The target is mouse FYVE, RhoGEF and PH domain-containing protein 5 (Fgd5).

Target sequence: RALVIAQELLSSEKAYVQMLQHLSLDFHGAVLRALENVEQEGREPLAQEELRQGLRELPAICDLHQGILESLEQRLGDCGEGQPQVADIFLAREQEFEHHAAHILQFDRYLGLLAESCLLSPRLATTVREFEQSSQGGGQSMKHRMLRVVQRLFQYQVLLTDYLNNLCPDSAEYDNTQSALTLISKVTDRANES

Starting nanobody: QLQLVETGGGLVKPGGSLRLSCVVSGFTFSKYWMAWVRQAPGKELEWVSSINDGGSHTFYEDSVKGRFTISTDNAKNTLYLQMSSLKPEDTAVYYCARESVNMRWTFELFDHWGQGTQVTVSS

In silico complex, binder last:
């Protein structure tokens, strides 16, 4: 049962990384290029520079999850039928998760800056609208799409809790999973302070 | 079979309040993120609010923050949206939606929808 839950963690991480890559590589790049075209007189340089900085943090989040995915693939590809060992993958990345939380705390601010920039640039507004509508049946706000970043942290808590409940309490993996849950809960609580 | 049924819409004056309900069946309600989404006449769909699985965290679009409260009653398999200080701009059909599970990557943010309930805010 624990192996089945660990495999669900792997498969859902694959799906999440694909979403992040689309968001980080395609949208982020398009918005940054559009912002460069708005760098004429009358723009608000400080607000636009803050937006650029916030958008650059998406690649860092993508890199974190790519690393987790690669480690999960290695561990579960080698595991066979034994008890899986995946909790240390999260524990090894404590500092990166702290950075992830800091980025999430600023999501509302970055999205507000994007909305303001769209008011000043019809071209940027068109770019954002086109991306929001390009691959879905309805125009969902970019704020809601960015909530998927936060959603993954909550999903980790659910998956790791189920995983923990299917481990031998005397095992090192049980102890490590408790520690990983504590780490993820701390990050999630910090991300939701605002 | 999976169903989401919204109720509680109606006509209300500006500044008034309404509570929308969405009764769900066919899935374990407390294991999914749930959302309210609205569509004003001639406008695109607009996300309003989400609540995580288990109900411990809530998220809101800026235009409704402080005025709307999303909540759940797991015993009744019911999602709520308490709306206060309603404005004419809140006039829309309000849909209950289940958010897509993370395991199936798509740009489809919602995988199941209710039929909607009309909210009209008018003098």
């Amino acid at each position: 049962r624990a192996l089945v839950i660990a495999q669900e963690l792997l498969s859902s991480e694959k799906a999440y990384v694909q979403m992040l890559q689309h968001l980080s590589l395609d949208f982020h790049g398009a918005v940054l290029r559009a912002l460069e075209n708005v760098e004429q007189e009358g723009r608000e340089p400080l607000a636009q520079e803050e937006l650029r900085q916030g958008l650059r943090e998406l690649p860092a989040i993508c890199d974190l999850h790519q690393g987790i995915l690669e480690s999960l693939e290695q561990r579960l590809g080698d595991c066979g039928e034994g008890q899986p060992q995946v909790a240390d993958i999260f524990l090894a990345r404590e500092q990166e998760f702290e950075h992830h939380a800091a980025h999430i705390l600023q999501f509302d601010r970055y999205l507000g800056l994007l909305a303001e920039s769209c008011l000043l640039s019809p071209r940027l507004a068109t770019t954002v609208r086109e991306f929001e509508q390009s691959s879905q049946g309805g125009g969902q706000s970019m704020k809601h799409r960015m909530l998927r970043v936060v959603q993954r942290l909550f999903q980790y808590q659910v998956l790791l809790t189920d995983y923990l409940n299917n481990l031998c309490p005397d095992s090192a993996e049980y102890d490590n999973t408790q520690s990983a849950l504590t780490l993820i809960s701390k990050v999630t609580d910090r991300a939701n302070e605002s | 079979q999976l169903q989401l049924v919204e109720t509680g819409g109606g006509l209300v004056k500006p500044g008034g309040s309404l509570r929308l309900s969405c009764v769900v069946s066919g899935f374990t309600f407390s294991k999914y993120w749930m959302a309210w989404v609205r569509q004003a006449p001639g406008k695109e769909l607009e996300w309003v609010s989400s609540i995580n699985d288990g109900g411990s965290h809530t998220f809101y679009e800026d235009s409704v923050k402080g005025r709307f409260t999303i909540s759940t009653d797991n015993a009744k398999n019911t999602l709520y949206l308490q709306m206060s200080s309603l404005k004419p701009e809140d006039t829309a059909v309000y849909y209950c939606a289940r958010e897509s599970v993370n395991m199936r990557w798509t740009f489809e943010l919602f995988d199941h929808w209710g039929q909607g309930t009309q909210v009209t805010v008018s003098s």

All structures and binding changes here are computational predictions, not laboratory measurements.

Problem: How does the starting nanobody respond to Phe59His in CDR2 and Phe110Tyr in CDR3?

Solution: The variant scores about level with it, so the start remains the parent. Tyr110 adds hydrogen bonds to target Gln140 and His144, while the smaller His59 keeps target Leu147 but loses Val150 and Phe154. The pose shifts, and gains may offset losses.

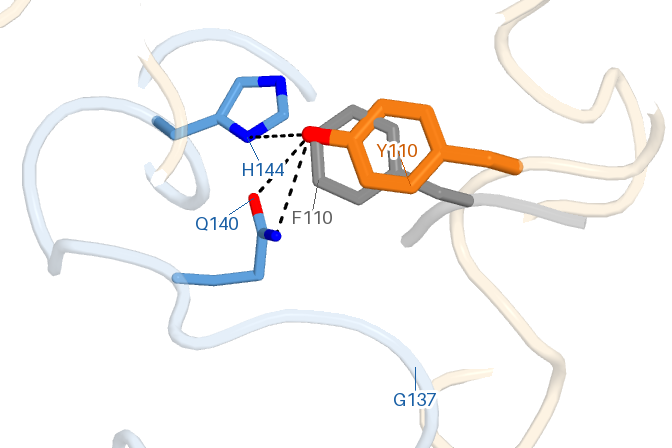
Phe110Tyr beside target Gln140 and His144, with the old side chain gray, the new one orange and target residues blue. Each close-up shows one of several predicted models, with close polar atoms joined by dashes; the text counts only contacts that most of the models share.

Problem: What follows from Trp105Ile and Phe107Ile, both in CDR3?

Solution: A weaker binder is expected. In the parent, Trp105 rests against target Ala15 and Met19, and Phe107 against target His22 and Gln136. Isoleucines may cover this surface less well than broad rings, but the variant has no reliable pose to inspect.

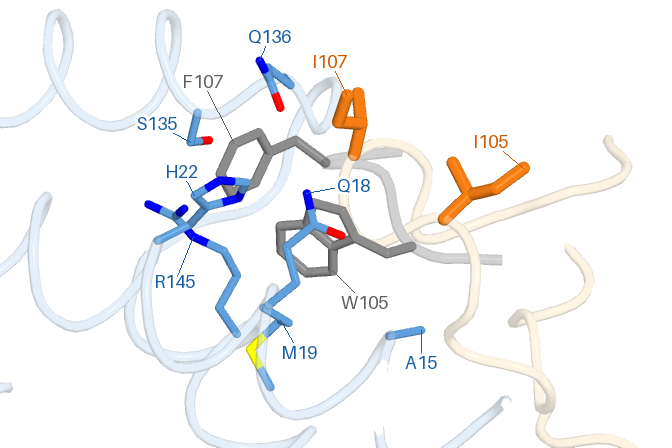
Trp105Ile and Phe107Ile with target Ala15, Met19, His22 and Gln136.

Problem: How do Asn52Ser and Phe59Tyr fare in CDR2?

Solution: This variant scores above the parent and replaces it. Asn52 only grazes target Phe154, whereas Ser52 settles against it, perhaps because a shorter side chain fits better. Tyr59 keeps target Leu147 but gives up Val150 and Phe154. Neither mutation can be credited alone.

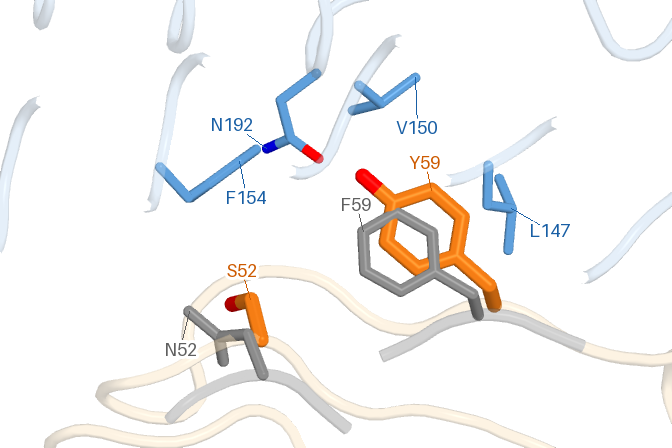
Asn52Ser and Phe59Tyr with target Leu147, Val150 and Phe154.

Problem: What does Ser52Ile do in CDR2?

Solution: It is expected to weaken binding. Isoleucine still meets target Phe154, but the nanobody shifts, losing hydrogen bonds from its Tyr60 backbone to target Lys143 and from its Glu99 to target His144. The branched side chain may be too bulky here.

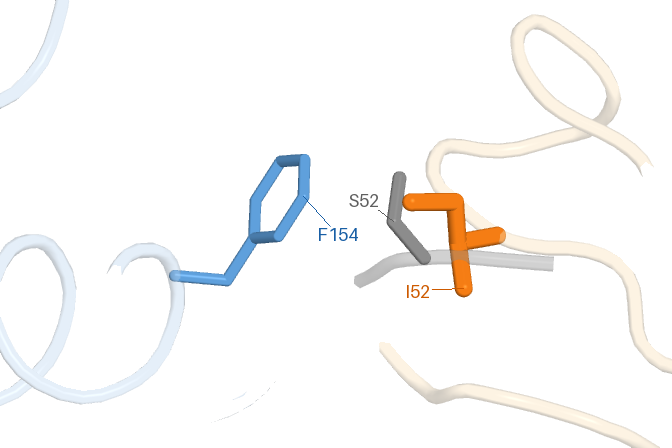
Ser52Ile beside target Phe154.

Problem: How does Lys31Arg, in CDR1, compare with the parent?

Solution: The variant is expected to be a much stronger binder and becomes the parent. Both side chains form a salt bridge with target Asp162. Elsewhere, binder His57 gains a hydrogen bond to the backbone of target Thr188, and binder Trp105 loses a backbone hydrogen bond to target Arg145. Arginine's flat guanidinium group may pair better with aspartate, though the contacts do not explain so large a gain.

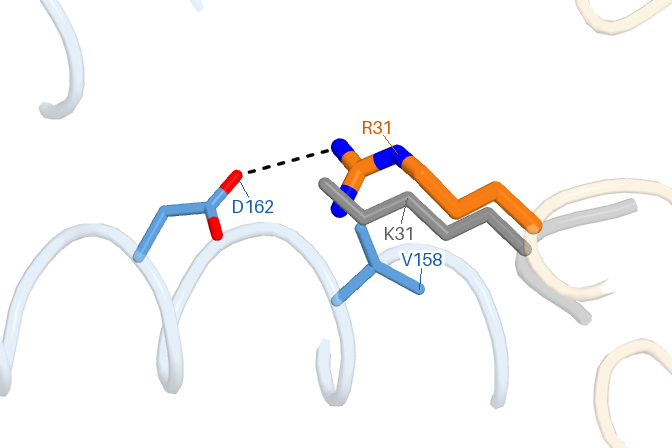
Lys31Arg with target Val158 and Asp162.

Problem: What happens with Asp53Ala and Tyr59Met in CDR2?

Solution: The pair scores far below the parent. Asp53 only brushes target Phe154 and Val158, while Tyr59 lies against target Leu147. Flexible methionine may be a poor substitute for a ring, but the new pose is uncertain and either mutation could be responsible.

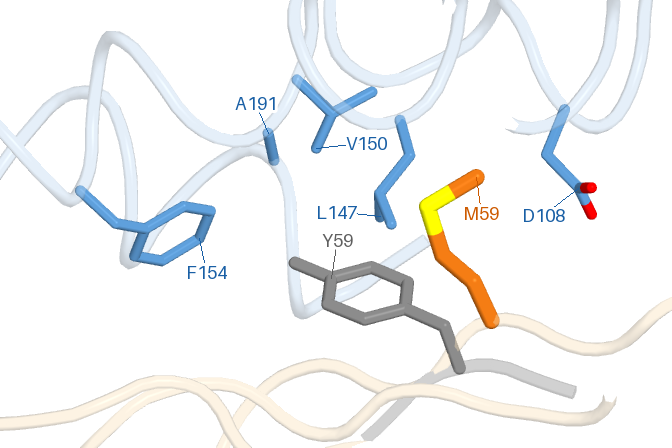
Tyr59Met with target Leu147, Val150 and Phe154.

Problem: How does CDR3 take Trp105Tyr together with Leu109Tyr?

Solution: A much weaker binder is expected. Trp105 touches a largely hydrophobic target patch including Met19, Leu23 and Phe131, and hydrogen bonds to target His22. Tyr105 makes no lasting contact. Tyr109 keeps leucine's target partners, Gln140, His144 and Arg148, and adds Arg145, but the pose moves. Losing tryptophan's packing is a plausible cause, though not isolated here.

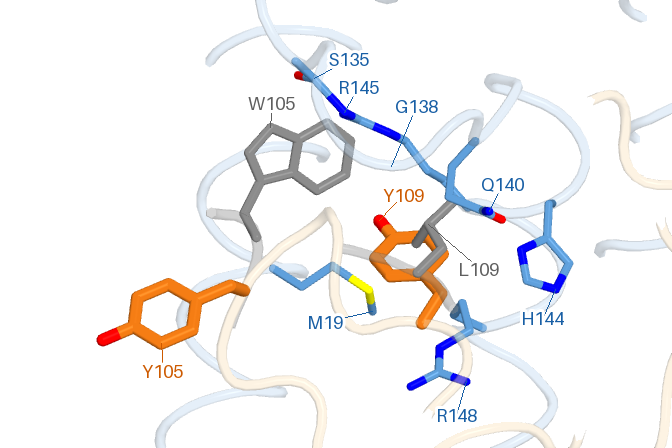
Trp105Tyr and Leu109Tyr with target Met19, Gln140, His144, Arg145 and Arg148.

Problem: What is the effect of Asp53Ala in CDR2 with Glu99Thr in CDR3?

Solution: The variant scores far below the parent and cannot be placed reliably. Glu99 hydrogen bonds to target His144 and Gln151, which the shorter, uncharged threonine may not reach. Asp53 makes little contact, but its replacement could also contribute.

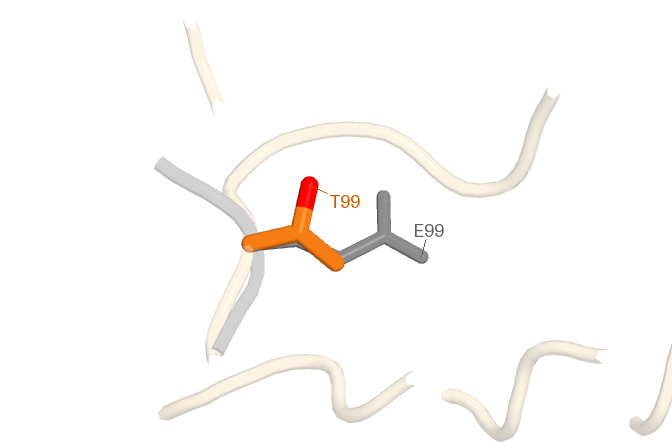
Glu99Thr, with the parent laid onto the new pose and no target residue near enough to draw.

Problem: What does Tyr59Leu do by itself in CDR2?

Solution: Predicted binding is much weaker. The parent's tyrosine leans on target Leu147, whereas leucine yields no dependable pose. Hydrophobicity alone therefore seems insufficient at this position.

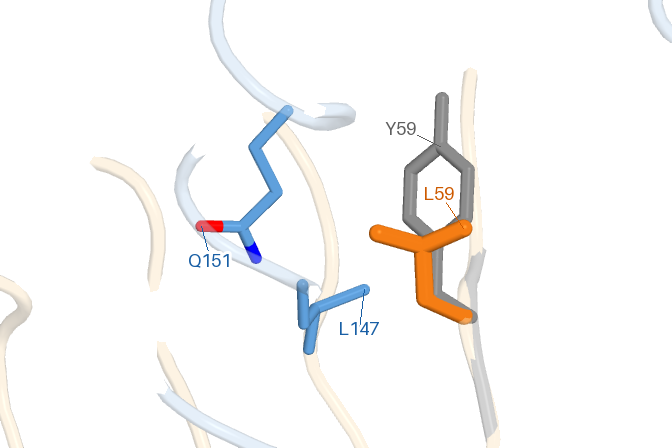
Tyr59Leu near target Leu147 and Gln151, with the parent overlaid on the new pose.

Problem: How does Tyr59Thr compare with the parent?

Solution: It scores far below. A small polar side chain replaces the ring that meets target Leu147, and the pose is again unresolved. Together with leucine, this suggests that the site prefers a flat aromatic surface.

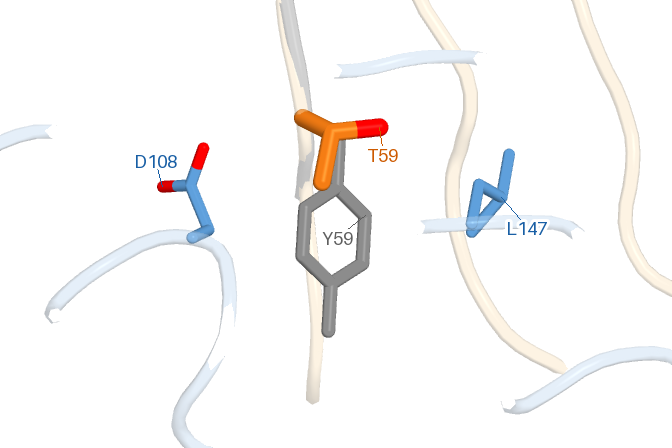
Tyr59Thr near target Asp108 and Leu147, with the parent overlaid on the new pose.

Problem: What comes of Asp53Pro in CDR2 and Thr106Glu in CDR3?

Solution: A stronger binder is expected, and both mutations pass into the parent. Pro53 sits against target Phe154, which aspartate hardly reaches. Glu106 only skims target Gln136, losing the backbone hydrogen bond that Thr106 makes. Proline's nonpolar ring may suit the phenylalanine or steady the loop, but the two mutations are not tested separately.

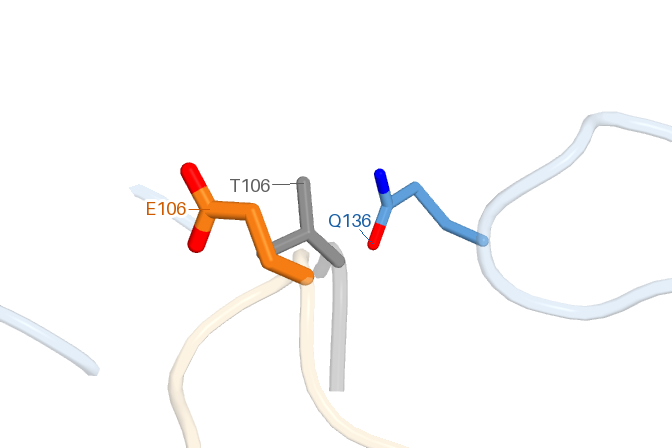
Thr106Glu beside target Gln136.

Problem: Where does Trp105Ser, in CDR3, rank?

Solution: It scores below the parent. Tryptophan covers target Met19, His22, Leu23 and Arg145, while serine merely grazes target Ala15 and Gln18. The nanobody moves, and its Ser52 and His57 leave target Phe154. Serine is probably too small to hold the patch that tryptophan occupies.

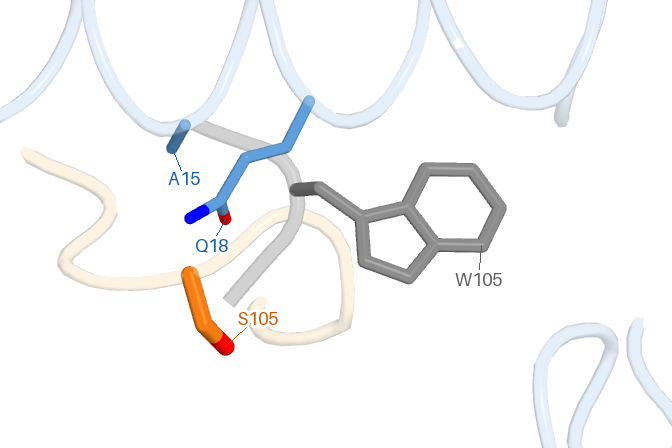
Trp105Ser near target Ala15 and Gln18, with the parent overlaid on the new pose.

Problem: What results from the neighboring CDR3 mutations Arg104Trp and Trp105Leu?

Solution: This variant is expected to be a weaker binder. Arg104 touches only target Ala15, whereas Trp104 also reaches target residues such as Tyr16, Met19 and Arg152 and hydrogen bonds to Gln155. However, Leu105 finds no stable partner, the pose shifts, and binder Glu99 loses its hydrogen bond to target His144. A ring at 104 apparently cannot make up for the one removed from 105.

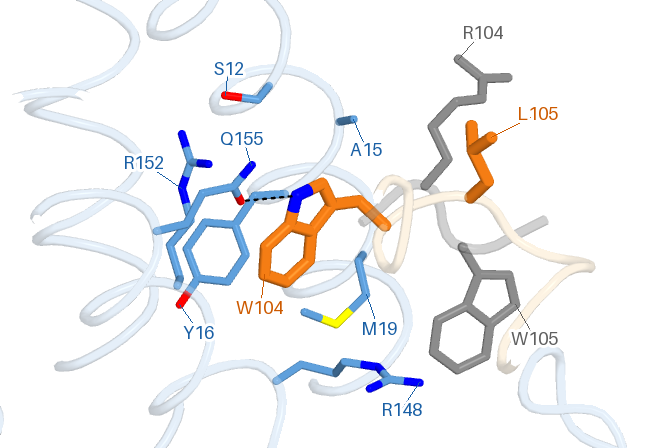
Arg104Trp and Trp105Leu with target Ala15, Tyr16, Met19, Arg152 and Gln155.

Problem: How do Ser52Leu and Tyr59Asn fare together in CDR2?

Solution: They score far below the parent. Leu52 keeps target Phe154 and adds Val158, and Asn59 still meets target Leu147. Yet binder Pro53 leaves target Phe154, and binder His57 loses its hydrogen bond to target Thr188. Extra bulk at 52 and a missing ring at 59 may both contribute.

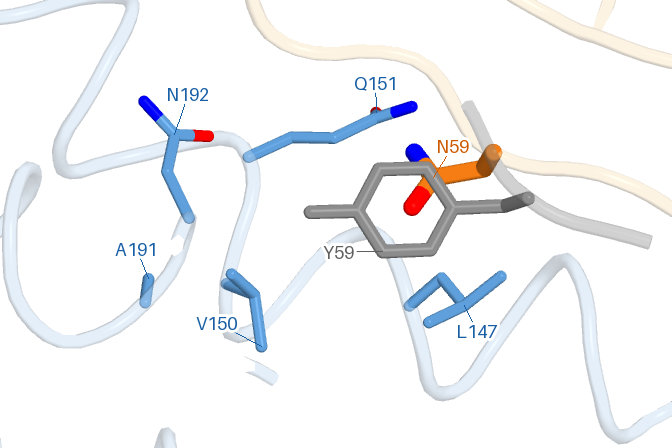
Tyr59Asn with target Leu147, Val150 and Gln151.

The best design overall carries Lys31Arg, Asn52Ser, Asp53Pro, Phe59Tyr and Thr106Glu, and it scores far above the start.

Its sequence: QLQLVETGGGLVKPGGSLRLSCVVSGFTFSRYWMAWVRQAPGKELEWVSSISPGGSHTYYEDSVKGRFTISTDNAKNTLYLQMSSLKPEDTAVYYCARESVNMRWEFELFDHWGQGTQVTVSS

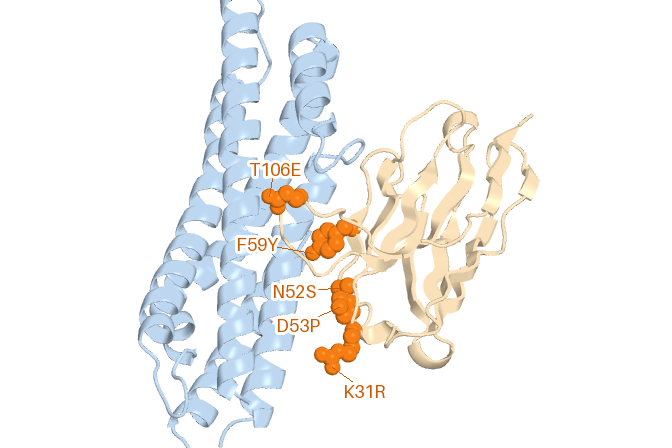
The whole final complex, with the target pale blue, the binder pale orange and side chains that differ from the start as orange spheres.

The predictions favor a binder that lays CDR3 across the target's helices. Binder position 105 prefers tryptophan against target Met19, His22 and Leu23. Binder Met103 and Leu109 supply nonpolar packing around target Arg148, and binder Glu99 hydrogen bonds to target His144 and Gln151, although none of these is varied alone. In the binder's framework, Trp47, Tyr60 and Asp62 engage target Lys143.

In CDR1, the predictions favor arginine over lysine at 31, opposite target Asp162. In CDR2, they favor a small residue at 52 beside target Phe154 and an aromatic ring at 59 against target Leu147. Proline at binder position 53 is favored when paired with glutamate at 106. They argue against bulky aliphatic residues at 52, nonaromatic residues at 59 and smaller replacements for Trp105, even when new contacts appear elsewhere.